How does a protein loop hold on to a helical surface that mixes aromatic rings with acidic side chains? Rings offer area to bury, while carboxylates are costly to take out of water unless they find a polar partner. That is the problem posed here by a DUF3791 domain-containing protein from Bacteroidales, and the binder is a nanobody.

Target sequence: MSLRISSDEELKTIFVSSCIETVANHLECSASDVYLRMQRVGFIEGYIWKYYDTLHTQSREYVLDDVLEALNNWEKVKITNNKDT

Starting nanobody: EVQLQASGGGLVQAGGSLRLSCAASGRTSGVNAMAWFRQAPGKEREFVTAIRWSDGKTSYTDSVKGRFTISRDNAKNTVYLEMNSLKPEDTAVYYCATAPGLGLHLLRHPEHAEYWGQGTQVTVSS

In silico complex, binder last:
């Protein structure tokens, strides 16, 4: 068993937390509310984690705008499509 | 299973204009933005412009600002690219592309696009 956590996974985890806090501050709501919105549609692993290599190199403003747009898109598509419950 | 059909290319003299179309069909409910890329011979595919479906917000690469205009017709699931003041360096195959779930910013990156049109040739002669 590996005795160390991959630095890549560690960096992605930190970035996910940063995205959640950034969105929460912008929307003036709790980080847990943002987390639940994201978790509900699988956004953390399916979007933020998946596109980490591009997103983490961008400005805070870029990431905020992109993540807000994409989260709204995912919420609309996932609810409408009802792919699995 | 989004299908994209790009059209409207052709041969035009420098300073001329063309209008490209990209029609989307299939499972389009998840399409939230559409982008145009272009590829000149011997070069990599590069971002040209994109539009967000919901509100029409646009993004342009610097070399086409002021000359190209992207627009959308949501009723037809179609985006348009009006190309004015064309230069020989605009000569390329133009591709439309999308990725369901992506917004305007990530779609600037061709490696993140999921569905591609077949491309339409634009040739600008001097």
């Amino acid at each position: 068993m590996s005795l160390r956590i991959s630095s890549d996974e560690e960096l992605k985890t930190i970035f996910v937390s940063s995205c959640i806090e950034t969105v929460a501050n912008h929307l003036e709501c709790s980080a847990s509310d943002v987390y639940l919105r994201m978790q509900r549609v699988g956004f953390i692993e399916g979007y933020i984690w998946k596109y980490y290599d591009t997103l983490h190199t961008q400005s805070r403003e870029y990431v905020l705008d992109d993540v807000l747009e994409a989260l709204n898109n995912w919420e609309k598509v996932k609810i409408t499509n009802n792919k699995d419950t | 299973e989004v299908q994209l059909q790009a059209s409207g290319g052709g041969l035009v003299q420098a300073g001329g204009s063309l209008r490209l179309s990209c029609a989307a069909s299939g499972r389009t409910s998840g399409v939230n933005a559409m982008a145009w890329f272009r590829q000149a011979p011997g070069k990599e595919r590069e971002f040209v412009t994109a539009i967000r479906w919901s509100d029409g917000k646009t993004s342009y690469t610097d070399s086409v600002k002021g000359r190209f205009t992207i627009s959308r017709d949501n009723a037809k699931n179609t985006v348009y690219l009006e190309m004015n003041s064309l230069k020989p360096e605009d000569t390329a195959v133009y591709y439309c592309a999308t990725a369901p779930g992506l917004g305007l910013h990530l779609l600037r990156h061709p490696e993140h696009a999921e569905y591609w049109g077949q491309g339409t040739q634009v040739t600008v002669s001097s």

All structures and binding outcomes here are computed, and none is measured in an assay. Numbering is sequential along each chain, with no antibody scheme applied.

At the start, CDR3 makes most of the contacts. Its Leu102, Leu106, His109 and His112 cover a patch formed by target Tyr47, Tyr51, Thr54 and Leu55, and its His105 lies against target Tyr62, Asp65 and Asp66. Arg52 in CDR2 forms a salt bridge with target Glu69, and Asn32 in CDR1 rests on target Asn73. Every change below is to the nanobody.

With Ser29 to Leu, Gly101 to Thr, Leu104 to Phe and Arg108 to Leu, the binder is predicted to bind more tightly. In CDR1, Ser29 only grazes the target, whereas leucine settles against target Thr80. CDR3 positions 101 and 104 keep their backbone hydrogen bonds to target Trp74 and Glu69, and 108 stays out of contact. Binder Arg52 adds a salt bridge to target Asp65. The credit cannot be divided, and all four changes enter the working design.

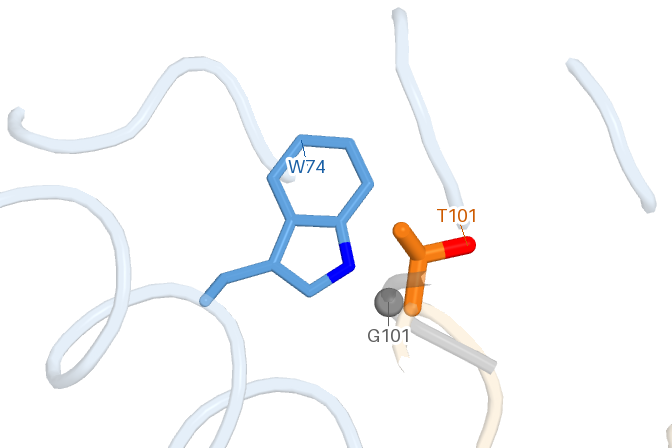
Gly101 to Thr beside target Trp74, with the old side chain gray, the new one orange and target residues blue. Here and below, any dashes link polar atoms that lie close in one sampled model; the text counts only contacts that most of the models share.

By the model's reckoning, the Phe104 to Tyr variant binds about as well as the working design. Both residues hydrogen-bond to target Glu69 through the backbone, so the added hydroxyl seems to have little to do. Phe104 stays.

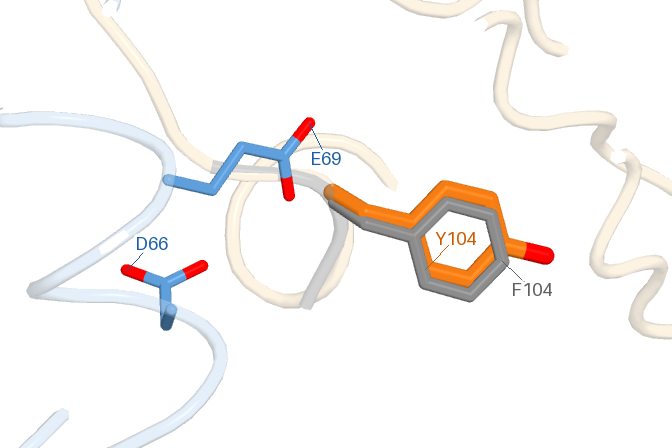
Phe104 to Tyr, with target Asp66 and Glu69.

In silico, Thr101 to Phe with Leu106 to Phe should lower affinity. Phe101 gains contact with target Trp74 and Val77, while Phe106 trades target Tyr47 for Asp66. Binder His105 loses its packing against target Asp65 and its backbone bond to Asp66, and Leu29 leaves target Thr80. The two rings together may unsettle their neighbors, and the pair is dropped.

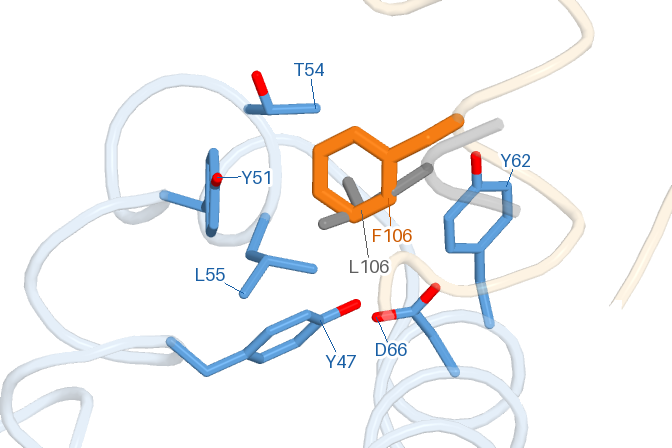
Leu106 to Phe among target Tyr47, Tyr51, Thr54, Leu55, Tyr62 and Asp66.

For Thr101 to Ser, Leu102 to Trp, Gly103 to Arg and Leu106 to Val, the computed result is a large loss. The model cannot place this variant reliably. The changes alter both leucines that meet the target's Tyr47 and Tyr51, and put a long cation where glycine bonds to Tyr47 through its backbone. Any could be responsible, and none is kept.

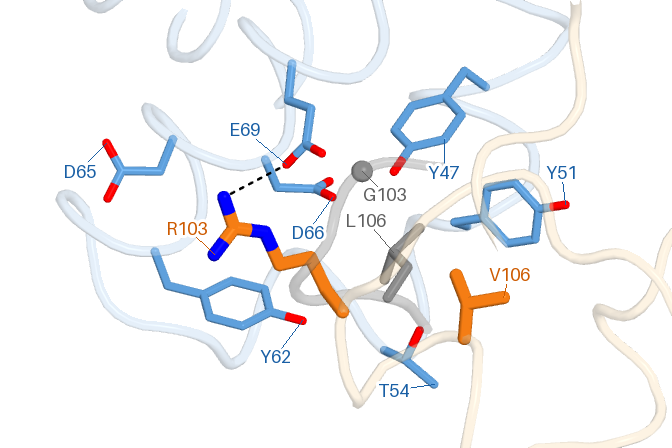
Leu106 to Val and Gly103 to Arg, with target residues including Tyr47, Tyr51, Asp66 and Glu69.

After Pro110 to Ser, the modelled complex holds about as well as before. Neither residue makes lasting contact from this CDR3 position. Binder Leu29 slips off target Thr80 at no evident cost, and the proline remains.

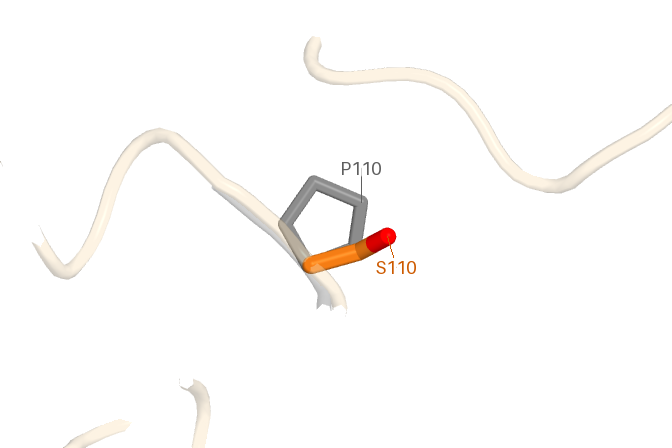
Pro110 to Ser, with no target residue near enough to draw.

With Leu29 to Phe, the binder is expected to bind about as tightly. The ring gives up leucine's contact with target Thr80 and finds no replacement, which again suggests that this contact is worth little. Leu29 is retained.

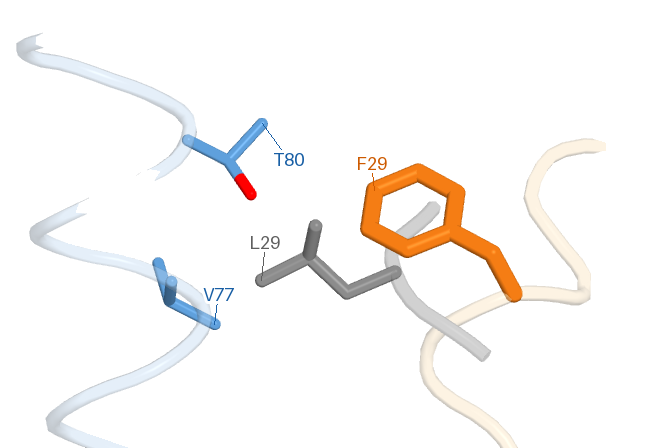
Leu29 to Phe near target Val77 and Thr80.

By the model's reckoning, the Leu102 to Trp variant is a far weaker binder. Leucine nestles against target Tyr47 and Tyr51, but with tryptophan no dependable binding arrangement emerges. The double ring is probably too large or the wrong shape for this spot. It is discarded, and it could by itself account for the earlier loss that included it.

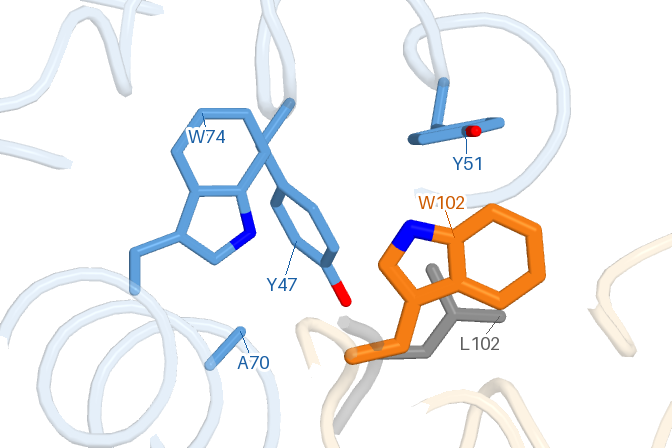
Leu102 to Trp among target Tyr47, Tyr51, Ala70 and Trp74.

In silico, Leu29 to Lys with Leu106 to Ile should reduce affinity. Lys29 leaves target Thr80 and just brushes Lys76, a like charge. Ile106, branched closer to the backbone, keeps target Tyr51, Thr54 and Leu55 but misses Tyr47, and binder His112 loses its packing against Thr54. Either charge or shape may explain the drop, and both leucines stay.

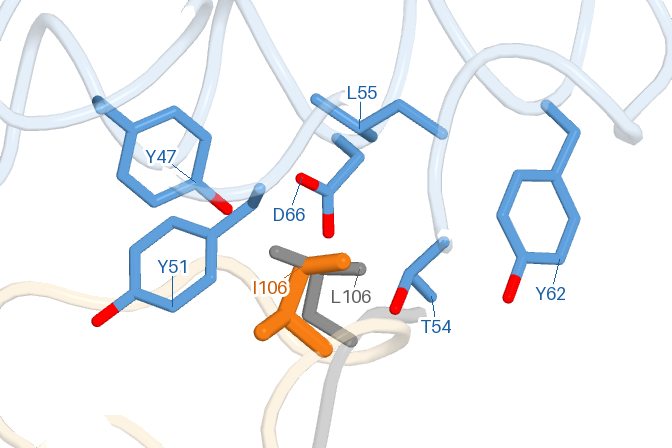
Leu106 to Ile among target Tyr47, Tyr51, Thr54, Leu55, Tyr62 and Asp66.

For Leu102 to Phe with Leu106 to Phe, the predicted result is a gain in binding. Phe102 meets the same target Tyr47 and Tyr51 as leucine, plausibly with a broader face that still fits where tryptophan does not. Phe106 again trades Tyr47 for Asp66 while keeping Tyr51, Thr54 and Leu55. In CDR1, Leu29 reaches target Lys76 and Gly30 bonds to target Asn73, though CDR3 loses some backbone bonds. Phe106 is also part of an earlier loss, so its partner change seems to matter. Both rings join the working design.

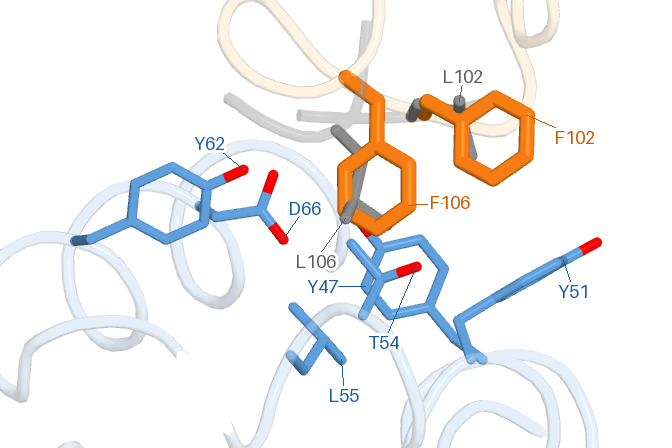
Leu106 to Phe and Leu102 to Phe, with target residues including Tyr47, Tyr51, Thr54 and Leu55.

Owing to Leu29 to Phe, Thr101 to Leu, Phe104 to Leu and Phe106 to Leu, the modelled complex weakens sharply. Phe29 keeps target Lys76 but not Thr80, Leu101 gains target Trp74 and Val77, Leu104 keeps its backbone bond, and Leu106 regains target Tyr47 in place of Asp66. These modest shifts do not explain so large a loss. The set is dropped.

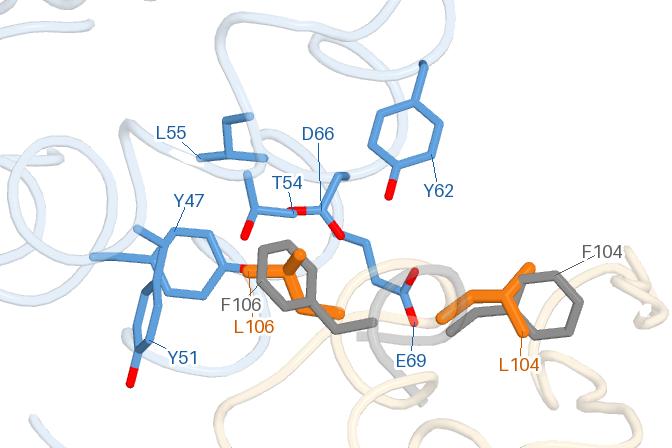
Phe106 to Leu and Phe104 to Leu, with target residues including Tyr47, Tyr51, Asp66 and Glu69.

With Arg52 to Leu and Phe104 to Trp, the binder is predicted to bind far less tightly. Its position on the target becomes uncertain. Leucine cannot replace arginine's salt bridges to target Asp65 and Glu69, a likely cost, though tryptophan could also disturb the backbone bond from 104 to Glu69. Neither change is kept.

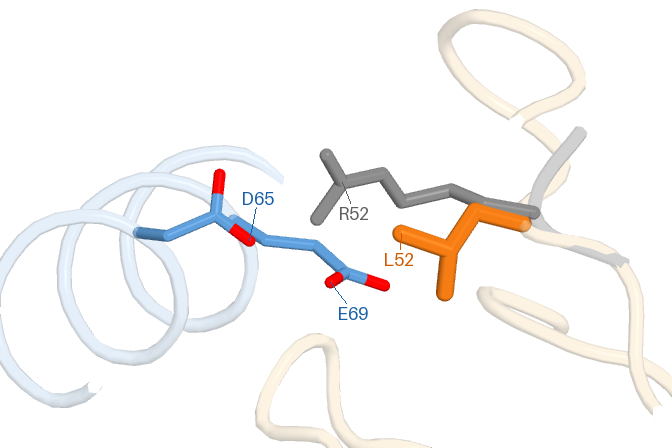
Arg52 to Leu near target Asp65 and Glu69, with the variant laid onto the earlier design's pose.

By the model's reckoning, the Pro100 to Val variant is a stronger binder than the working design. Proline's backbone bonds to target Asn73, whereas valine only skims Asn73 and Trp74, and binder Gly30 and Asn32 also lose contacts with Asn73. The contacts do not explain the gain, but removing proline's rigid ring may let CDR3 settle more comfortably. Val100 is carried forward, and in this design Asn32 hydrogen-bonds to target Glu69.

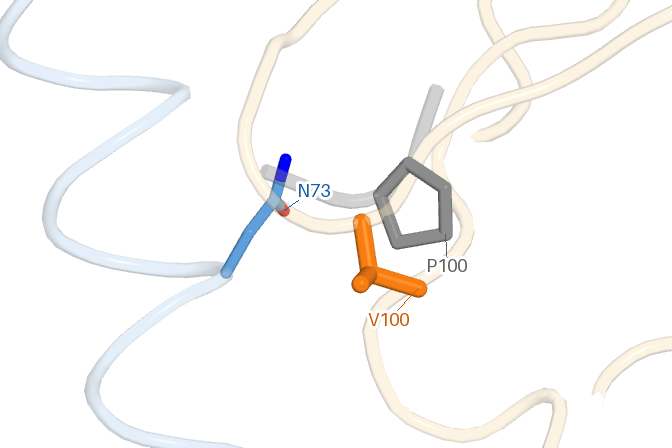
Pro100 to Val beside target Asn73.

In silico, Asn32 to Leu with Phe106 to Lys should lower affinity greatly. No trustworthy complex is obtained. Leucine lacks the amide that suits target Glu69, and lysine brings a charge to the largely nonpolar surface of target Tyr51, Thr54 and Leu55, albeit near Asp66. Either could be costly, and both are set aside.

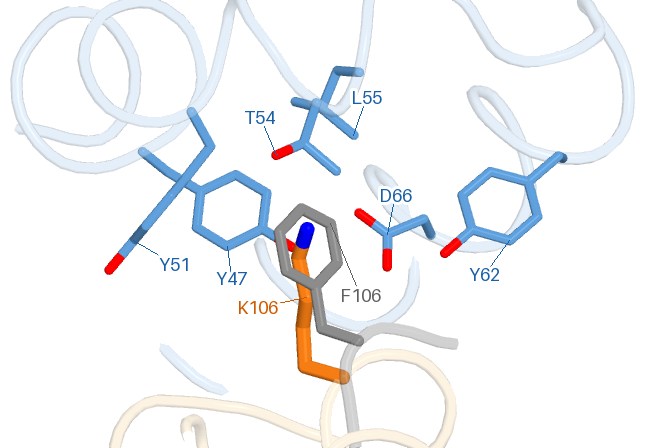
Phe106 to Lys among target Tyr47, Tyr51, Thr54, Leu55, Tyr62 and Asp66.

For Arg27 to Gln, Gly30 to Asp, Asn32 to Lys and His105 to Gln, the computed result is a large loss. The model finds no convincing placement. Positions 27 and 30 have little or no contact beforehand, so suspicion falls more on replacing Asn32 at target Glu69 and His105 at target Tyr62, Asp65 and Asp66, although losing a glycine could also reshape CDR1. The working design stands.

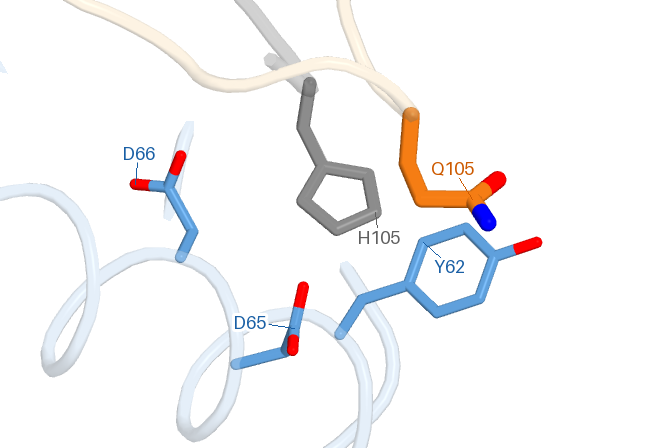
His105 to Gln beside target Tyr62, Asp65 and Asp66.

Owing to Leu29 to Ile, Thr101 to Pro, Phe104 to Tyr and His105 to Tyr, the modelled complex weakens greatly. Pro101 touches target Asn73, Trp74 and Val77 but loses the backbone bond to Trp74. Ile29 loses target Thr80, while both tyrosines preserve their predecessors' contacts. Binder Phe106 shifts toward target Tyr47 and away from Thr54, Leu55 and Asp66. Proline may distort the loop, but it is not tested alone, and all four changes are dropped.

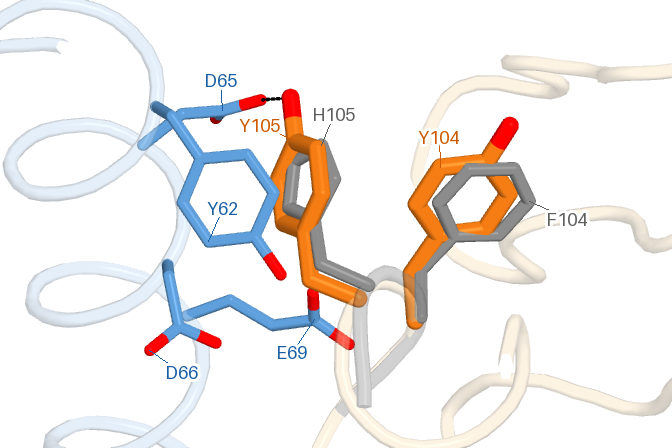
His105 to Tyr and Phe104 to Tyr, with target Tyr62, Asp65, Asp66 and Glu69.

With Arg27 to Ile, Leu29 to Arg, Arg52 to Leu and Phe102 to Trp, the binder is expected to bind far less tightly. It cannot be positioned with confidence. The variant removes the salt bridges to target Asp65 and Glu69 and returns tryptophan to the site at Tyr47 and Tyr51, where it has already proved harmful in the model. Nothing is kept.

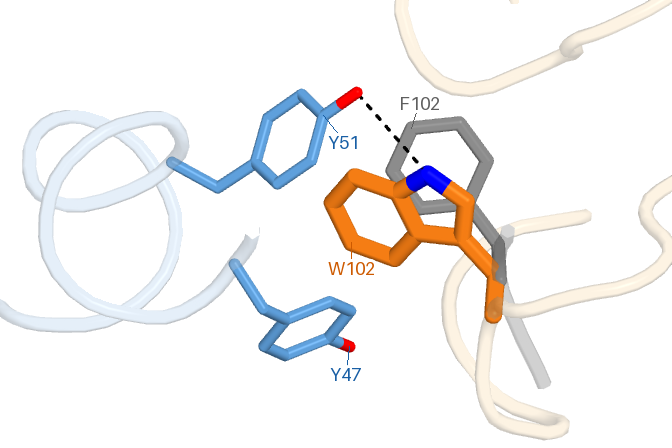
Phe102 to Trp beside target Tyr47 and Tyr51.

By the model's reckoning, the variant with Gly30 to Pro and Gly103 to Glu is a far weaker binder. Its binding mode is unresolved. Both glycines lie just at the target surface, Gly30 by Asn73 and Val77, and Gly103 by Glu69 and Asn73. Proline may overconstrain CDR1, and glutamate may be repelled by the target's acids. The glycines stay.

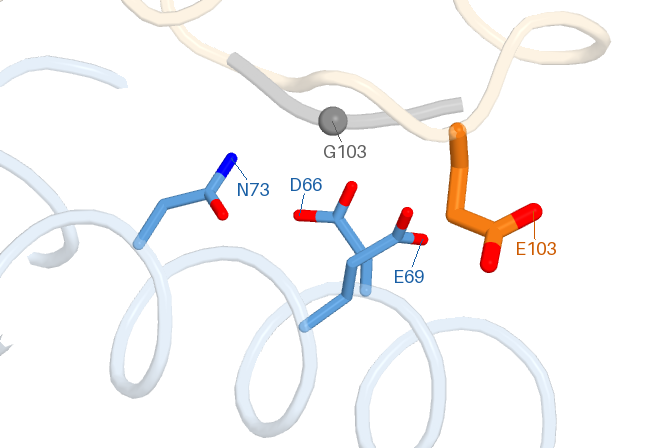
Gly103 to Glu near target Asp66, Glu69 and Asn73.

In silico, His105 to Arg with Phe106 to Leu should cut affinity severely. Again no reliable complex forms. Arginine might seem suited to target Asp65 and Asp66, but it may not reproduce histidine's compact fit against them and Tyr62. Leucine at 106 permits a defined complex in earlier designs, which points tentatively to the arginine. Neither is adopted.

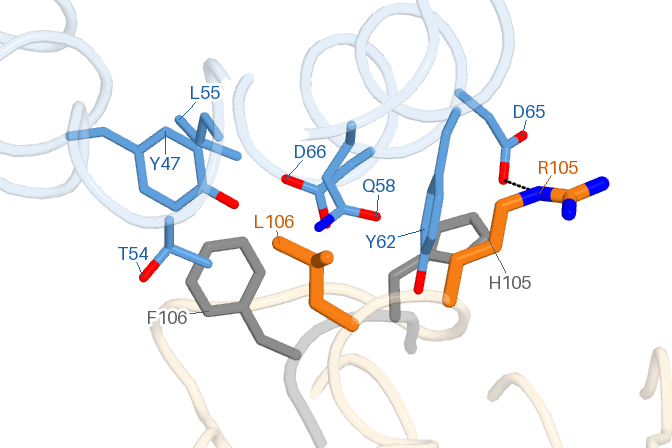
Phe106 to Leu and His105 to Arg, with target residues including Leu55, Tyr62, Asp65 and Asp66.

The best design overall is the Val100 variant, which also carries Leu29, Thr101, Phe102, Phe104, Phe106 and Leu108. It is predicted to bind far better than the starting nanobody, with a confidently modelled interface.

Final sequence: EVQLQASGGGLVQAGGSLRLSCAASGRTLGVNAMAWFRQAPGKEREFVTAIRWSDGKTSYTDSVKGRFTISRDNAKNTVYLEMNSLKPEDTAVYYCATAVTFGFHFLLHPEHAEYWGQGTQVTVSS

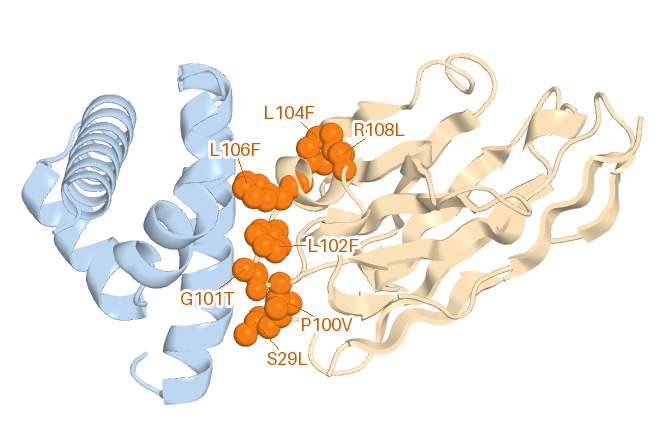
The final complex, target pale blue and binder pale orange, with side chains that differ from the start as orange spheres.

The predictions favor nonpolar side chains at binder 102 and 106, best as a pair of phenylalanines over target Tyr47, Tyr51, Thr54 and Leu55. For the acidic stretch of Asp65, Asp66 and Glu69, they favor keeping binder Arg52, Asn32 and His105 as charged or hydrogen-bonding partners, though none is changed in isolation. Backbone bonds from Thr101 to target Trp74 and from Phe104 to target Glu69 complete the core, with tyrosine serving equally at 104. Valine is preferred to proline at 100, while 29 and 110 show some tolerance.

The clearest thing to avoid is tryptophan at 102. On the weaker evidence of combined changes, the predictions also disfavor charge at 103 or 106, replacing Gly30 or Gly103, and phenylalanine, leucine or proline at 101, even though these three touch more of the target.